Q: An aspartate on a target helix sits among tyrosines and aliphatic side chains at this site. The target is a C-5 cytosine-specific DNA methylase family protein from the Bacillus cereus group: MYGINSLSKQQIESLREYMIIFENVEGLKNLKNKESLQEILYRFEKFLYQNEFILNFDYISWGKTEKVDRYIKNENVVKEANLITIKKLLTYHLRMNRFYEGYLCDVIYIGHMSCIIRRLMKIAKDTLNNN

The starting binder is a nanobody, numbered sequentially along its chain: QVQLQESGGGLVQAGGSLRLSCAASGRNASHYTMGWFRQAPGKEREFVAAINPSGTSTYDADSVKGRFAISRDNAKNTVYLQMNSLKPEDTAVYYCAAVFSLRILRDPEDYEYWGQGTQVTVSS

Structure prediction before any mutation:
């Protein structure tokens, strides 16, 4: 069982900034220089690792058993997910991007990444307010 | 439900060009991976090209690489197959297909929705 780390206010603000960037799907698609988009994604990946949002587990097996596609297809499933599940989703998507060119761009394009970030921020805010 | 309708097929001389279109309709049609497949008489349906939802990544079958280009215009929910340097071996019925997946998929059995097909005939 992976532990849960509390998020700082700075971490929450960084997540909000990424959410705003990723919600501007037309802005992302209008980046003529693919290197600029990859730089944003590289920074986001680094941020996820540095803040312990990426877990070490059998993501391939988990993806099949949990049927990750249902999270992708239905935002309500993401909205109810707990913190560990959100970290597993982030991990799964980062790992899948290693094998499928453009995968993470699609996770962002269809609104799934923003949904994940929004859920993560909700969990963080609830933890701060209830403590 | 996604509905797909191909157009643009026809008769063309070897070395010529043709552009196929696939109009997609339905909820979130632009969020689907789209593919082109083809089937010649007496052969199994084979993969031609695919494009991811955002249009940032494509994959072409080796037999058409460098000659065919898949693209999409999500504002029009339309996918295209530009076919250049056509050969008689490219003669087939061309099908547009869609699947809700963030992975490029090449197996026809993985695709959920299919168009009716458009005939492309390349004369020698």

Where do they meet?

A: The nanobody's CDR2 loop meets that aspartate, Asp106, CDR1 lies against the target's Tyr109 and Ile110, and CDR3 reaches its Ile72 and Tyr103. Every structure and every effect on binding here comes from computer prediction rather than measurement.

Q: Is binding preserved when the binder's Arg103, in CDR3, is swapped to Ile?

A: Preserved and improved, by prediction. Both side chains lie against the target's Met96, Tyr100 and Tyr103, a nonpolar patch that may suit isoleucine. This becomes the parent sequence, the best so far and the basis for the next step.

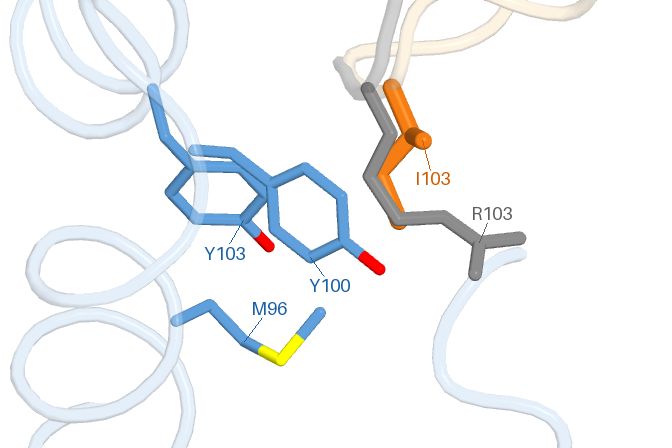
Arg103 to Ile beside the target's Met96, Tyr100 and Tyr103, with the old side chain gray, the new one orange and target residues blue. Only one of the repeated predictions is pictured each time, with dashes for its possible hydrogen bonds; the discussion ignores those that don't recur across predictions.

Q: How do Ser101 to Leu, Leu102 to Pro and Ile103 back to Arg look together?

A: Promising: predicted binding improves. Ser101 has no steady partner, whereas leucine rests against the target's Asp69, Ile72 and Lys73. Proline keeps Leu102's contacts with the target's Ile72, Tyr103, Asp106, Val107 and Ile110, and may stiffen CDR3. Arg103 gives up the target's Met96 and Tyr103 but forms a salt bridge with Asp69. The swaps share the credit, and all carry forward.

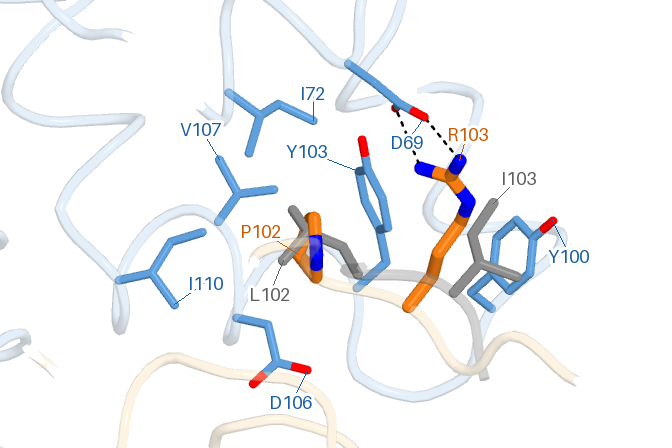
Leu102 to Pro and Ile103 to Arg, with target residues including Asp69, Ile72 and Tyr103.

Q: Is the interaction likely to be reinforced by Ser54 to Arg with Glu112 to Asp?

A: Yes, it is predicted to be reinforced. In CDR2, Ser54 hydrogen-bonds to the target's Asp106 and touches Tyr109. Arginine keeps the backbone bond and Tyr109 contact, adding a salt bridge to Asp106, contact with Cys105 and a hydrogen bond to the target's Gly102 backbone. In CDR3, Asp112 retains glutamate's salt bridge to the target's Lys73. Arginine plausibly contributes more, though the swaps come together. Both join the parent sequence.

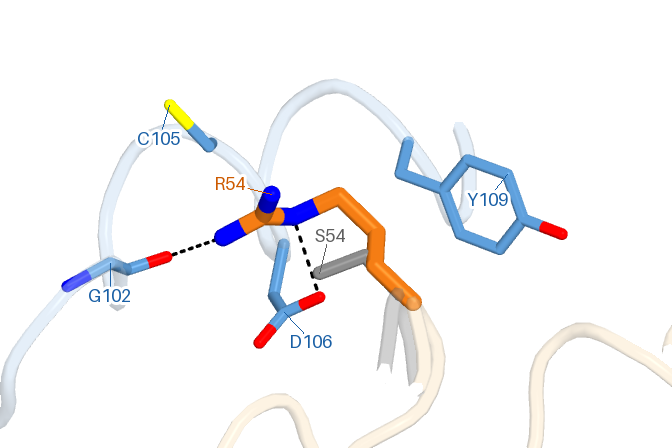
Ser54 to Arg with the target's Gly102, Cys105, Asp106 and Tyr109.

Q: Does binding survive Leu101 to Ser, Pro102 to Gly and Leu105 to Gly in CDR3?

A: No, it's sharply reduced in the prediction. Serine turns to the target's Asp106, glycine abandons proline's hydrophobic contacts, and position 105 has no steady partner either way. The binder shifts, and its Asn52 and Pro53 lose Asp106. Lost bulk and a floppier loop are likely causes, and the parent sequence stands.

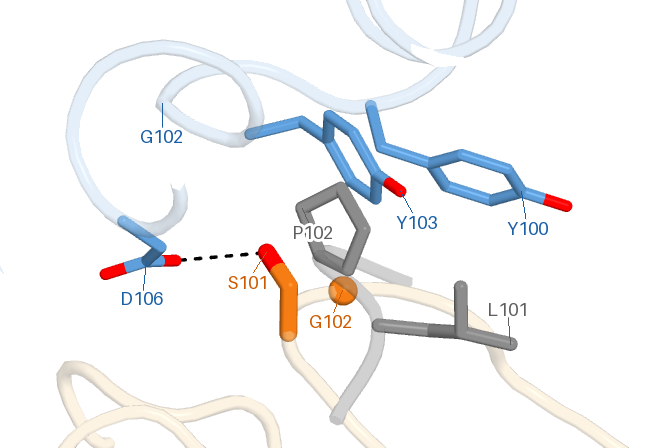
Pro102 to Gly and Leu101 to Ser near the target's Tyr100, Tyr103 and Asp106, with the old binder laid onto the new pose.

Q: How do Arg54 to Thr and Leu101 to Thr look?

A: Poor; modelled binding deteriorates greatly. Thr54 hydrogen-bonds to the target's Asp106 but cannot form a salt bridge. Thr101 trades leucine's packing for a hydrogen bond to the target's Asp69. These small polar groups apparently cannot replace the longer side chains.

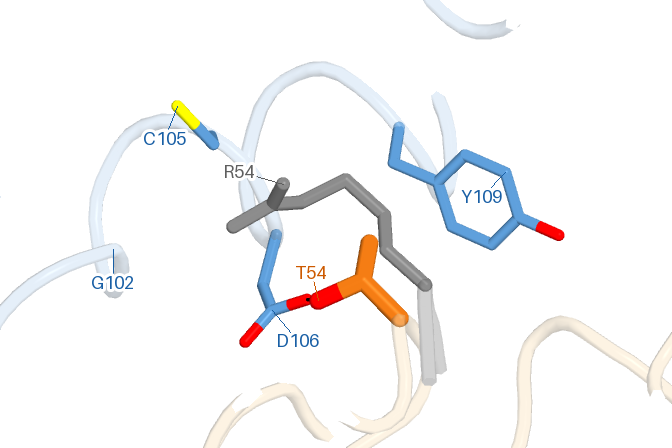
Arg54 to Thr with the target's Gly102, Cys105, Asp106 and Tyr109.

Q: Are Arg54 to Trp, Val99 to Phe and Leu101 to Phe likely to strengthen the interaction?

A: No, it is expected to be badly undermined, with no reliable binding arrangement emerging. Arginine's charge is gone, and rings replace both Leu101 and CDR3's Val99, which only grazes the target's Lys73. Crowding is possible, but no single swap can be blamed.

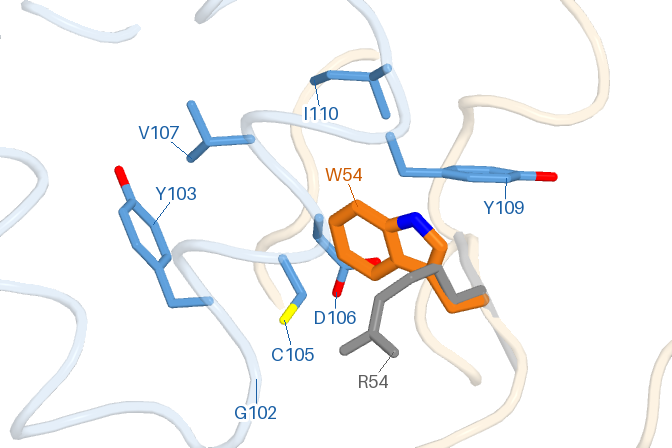
Arg54 to Trp, laid onto the parent's pose near the target's Cys105, Asp106 and Tyr109.

Q: Is binding preserved in the Ser57 to Val variant?

A: Yes, essentially preserved, the prediction says. This CDR2 serine only brushes the target's Glu101. Valine sits more fully against it without evident benefit, so the parent sequence keeps serine.

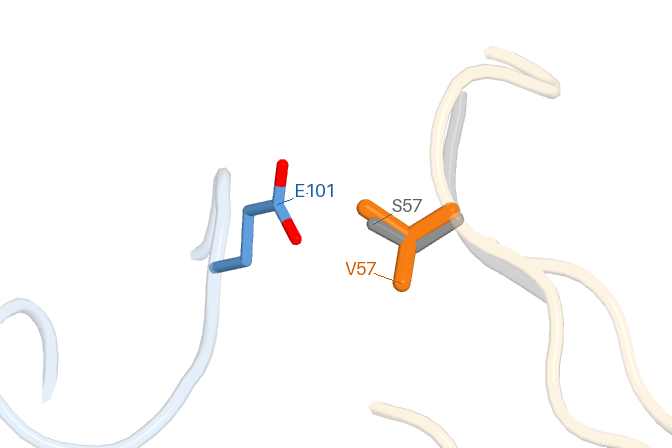
Ser57 to Val beside the target's Glu101.

Q: How does Asn52 to Ile look for binding?

A: Poor; predicted binding falls steeply, and the binder has no dependable placement. This CDR2 asparagine hydrogen-bonds to the target's Asp106. Isoleucine is similar in size but cannot donate that bond, which probably leaves the carboxylate against a greasy surface.

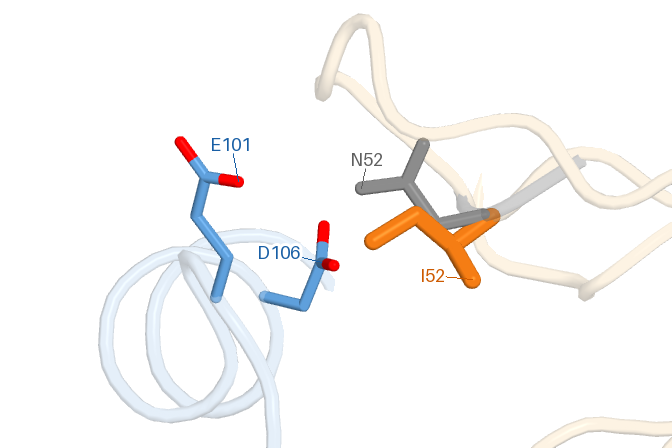
Asn52 to Ile, laid onto the parent's pose near the target's Glu101 and Asp106.

Q: Would Ser30 to Asp, Pro53 to Tyr and Ser57 to Asn reinforce the interaction?

A: No, the prediction has it severely undermined, with no trustworthy complex. Ser30, in CDR1, and Ser57 make only glancing contacts, while Pro53 nestles against the target's Asp106, Tyr109 and Ile110. That makes the bulky tyrosine the likeliest cause, though it isn't isolated.

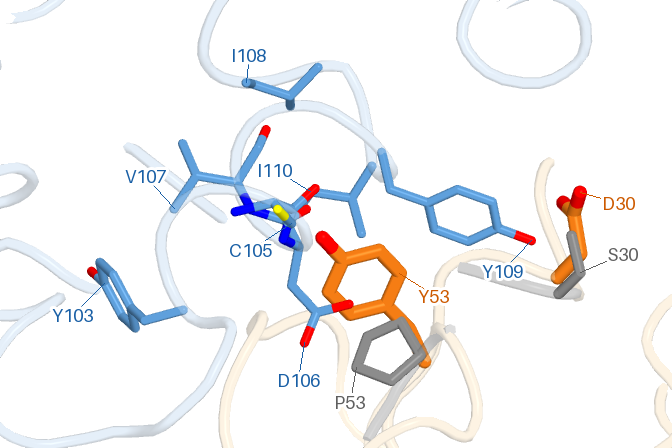
Pro53 to Tyr and Ser30 to Asp, laid onto the parent's pose near the target's Asp106, Tyr109 and Ile110.

Q: Is binding preserved with Arg54 to Val?

A: No, computed binding is greatly reduced. The binder shifts, and valine touches only the target's Tyr109, losing arginine's bonds to Asp106 and Gly102. Nonpolar contact alone seems insufficient here.

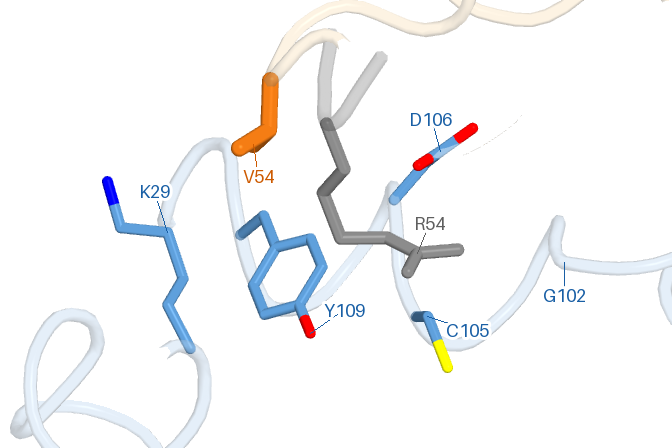
Arg54 to Val with target residues including Gly102, Asp106 and Tyr109.

Q: How does Asn52 to Gln with Pro53 to Trp look?

A: Poor; predicted binding deteriorates sharply, and the docking becomes uncertain. Glutamine keeps the amide but extends it, perhaps too far for the target's Asp106, while tryptophan is much larger than proline. Either could disrupt CDR2's fit.

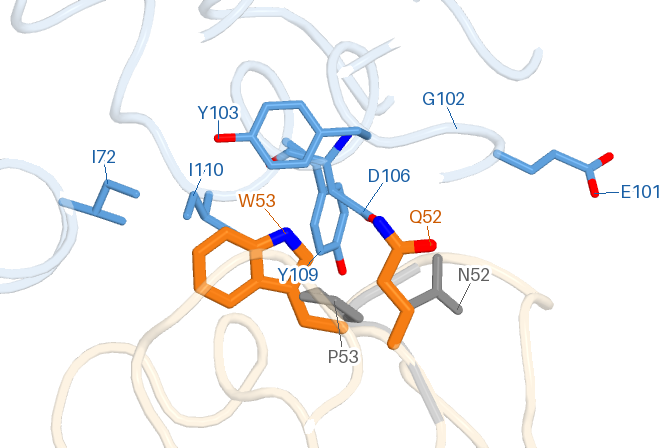
Pro53 to Trp and Asn52 to Gln, laid onto the parent's pose near the target's Asp106, Tyr109 and Ile110.

Q: Is the interaction likely to gain from His31 to Arg, Arg54 to Thr and Leu101 to Thr?

A: No, it is predicted to be heavily undermined. In CDR1, His31 rests on the target's Tyr109 and Ile110. Arginine leaves Tyr109, forming a salt bridge with the target's Glu26 and a hydrogen bond to Ile110's backbone. The threonines behave as before, and the new bonds don't rescue them.

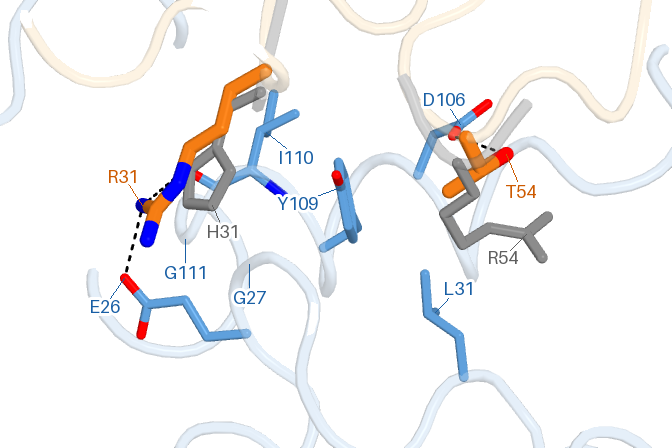
Arg54 to Thr and His31 to Arg, with target residues including Glu26, Asp106 and Ile110.

Q: Does His31 to Arg alone preserve binding?

A: No, modelled binding drops a long way. Arginine again bonds to the target's Ile110 backbone and leaves Tyr109. The binder shifts, Arg54 loses part of its hold on the target's Asp106, and Leu101 leaves Asp69. Histidine's compact ring may help keep the binder seated.

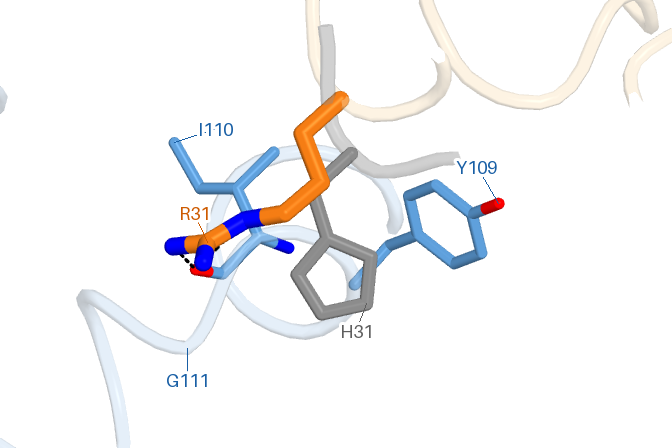
His31 to Arg with the target's Tyr109, Ile110 and Gly111.

Q: How does Ser57 to Gly with Leu101 to Phe look?

A: Poor; predicted binding deteriorates, though less drastically. Glycine loses a faint contact with the target's Glu101. Phenylalanine keeps the target's Asp69 and Ile72 but misses Lys73, and the binder's Arg103 loses its salt bridge to Asp69. The ring may fit less well than leucine, although glycine could also loosen CDR2.

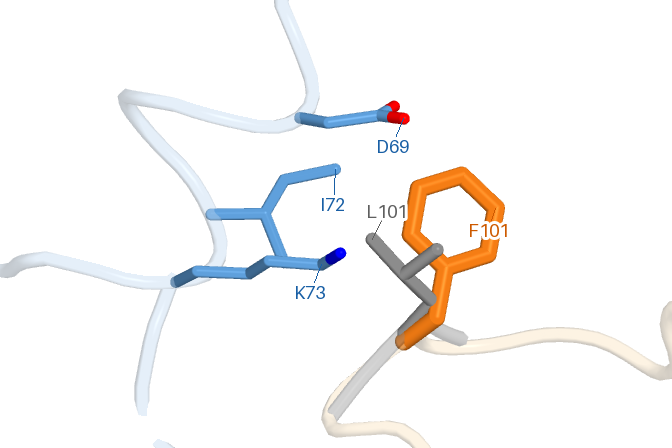
Leu101 to Phe with the target's Asp69, Ile72 and Lys73.

Q: Are His31 to Arg and Pro102 to Arg likely to reinforce the interaction?

A: No, it is expected to suffer greatly, and no convincing pose appears. Arg31 is already unfavorable alone. Arg102 would also put a long, charged side chain into proline's largely hydrophobic niche, though its own cost is unclear.

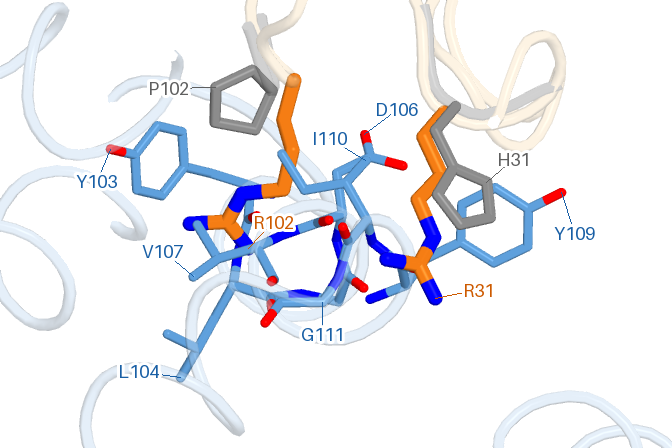
Pro102 to Arg and His31 to Arg, laid onto the parent's pose near the target's Tyr103, Val107 and Ile110.

Q: Is binding preserved in the Arg54 to His variant?

A: No, it's much reduced by prediction. Histidine keeps the backbone bond to the target's Asp106 and touches its Lys29 and Tyr109, but loses the salt bridge and the Gly102 bond. Being shorter and mostly neutral, it probably lacks the necessary reach and charge.

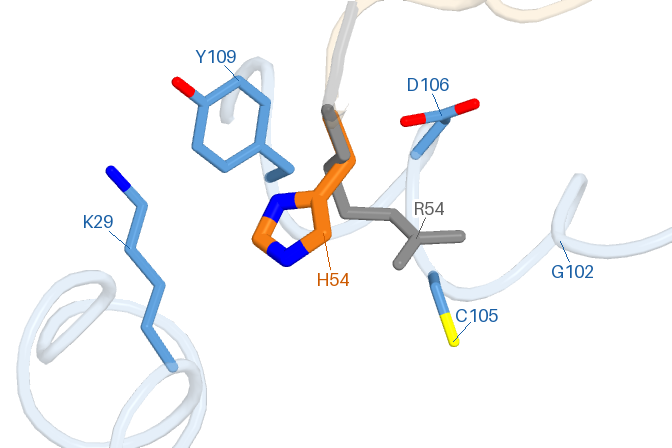
Arg54 to His with target residues including Lys29, Asp106 and Tyr109.

Q: How does Pro53 to Asn look?

A: Poor; computed binding falls heavily, with no settled arrangement. Asparagine is modest in size, so bulk is probably not the only concern here. Proline's rigid, nonpolar ring may both shape CDR2 and suit the target's Tyr109 and Ile110.

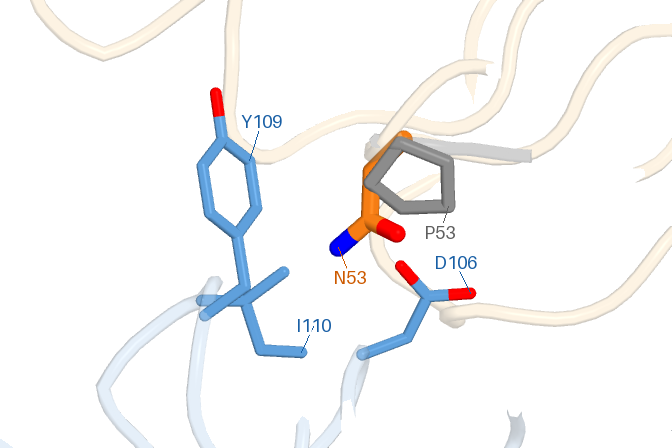
Pro53 to Asn, laid onto the parent's pose near the target's Asp106, Tyr109 and Ile110.

Q: Would Arg54 to Trp with Val99 to Asp reinforce the interaction?

A: No, it is predicted to be deeply undermined, again without a reliable pose. Any attraction between Asp99 and the target's Lys73 fails to compensate. The result fits the other replacements of Arg54, but aspartate may share the blame.

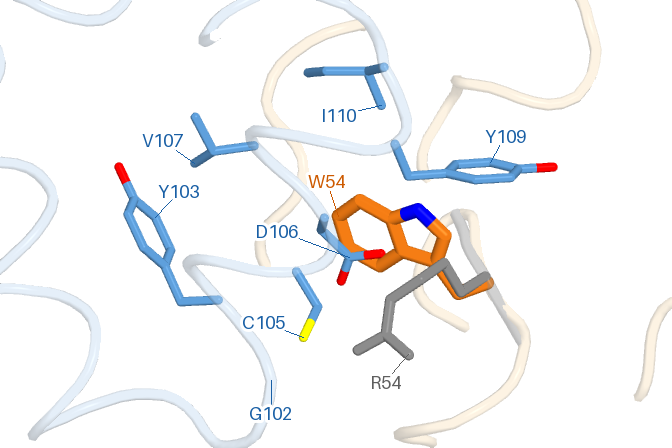
Arg54 to Trp, laid onto the parent's pose near the target's Gly102, Asp106 and Tyr109.

Q: Which design comes out best?

A: The parent sequence from the third step, predicted to bind far better than the start. It carries Ser54 to Arg, Ser101 to Leu, Leu102 to Pro and Glu112 to Asp: QVQLQESGGGLVQAGGSLRLSCAASGRNASHYTMGWFRQAPGKEREFVAAINPRGTSTYDADSVKGRFAISRDNAKNTVYLQMNSLKPEDTAVYYCAAVFLPRILRDPEDYDYWGQGTQVTVSS

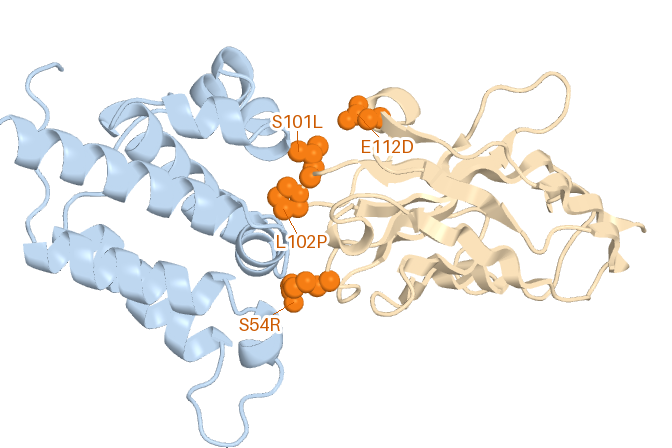
The whole final complex, with the target pale blue, the binder pale orange and the side chains that differ from the start as orange spheres.

Q: What does this target want from a binder?

A: The predictions favor a CDR2 fitted around the target's Asp106: a short hydrogen-bond donor in Asn52, a rigid Pro53 and a long, positive Arg54. Beside it, the binder's His31 rests on the target's Tyr109 and Ile110, and framework Asn74 hydrogen-bonds to Tyr109.

In CDR3, they favor nonpolar Phe100, Leu101 and Pro102 around the target's Ile72, flanked by salt bridges from Arg103 to the target's Asp69 and from Asp112 to its Lys73. Binder position 57 tolerates valine.

They disfavor replacing Asn52, Pro53 or Arg54, putting arginine at 31, and combinations that put small polar residues or phenylalanine at 101, or glycine or arginine at 102. A new bond elsewhere is not predicted to make up for disturbing this core.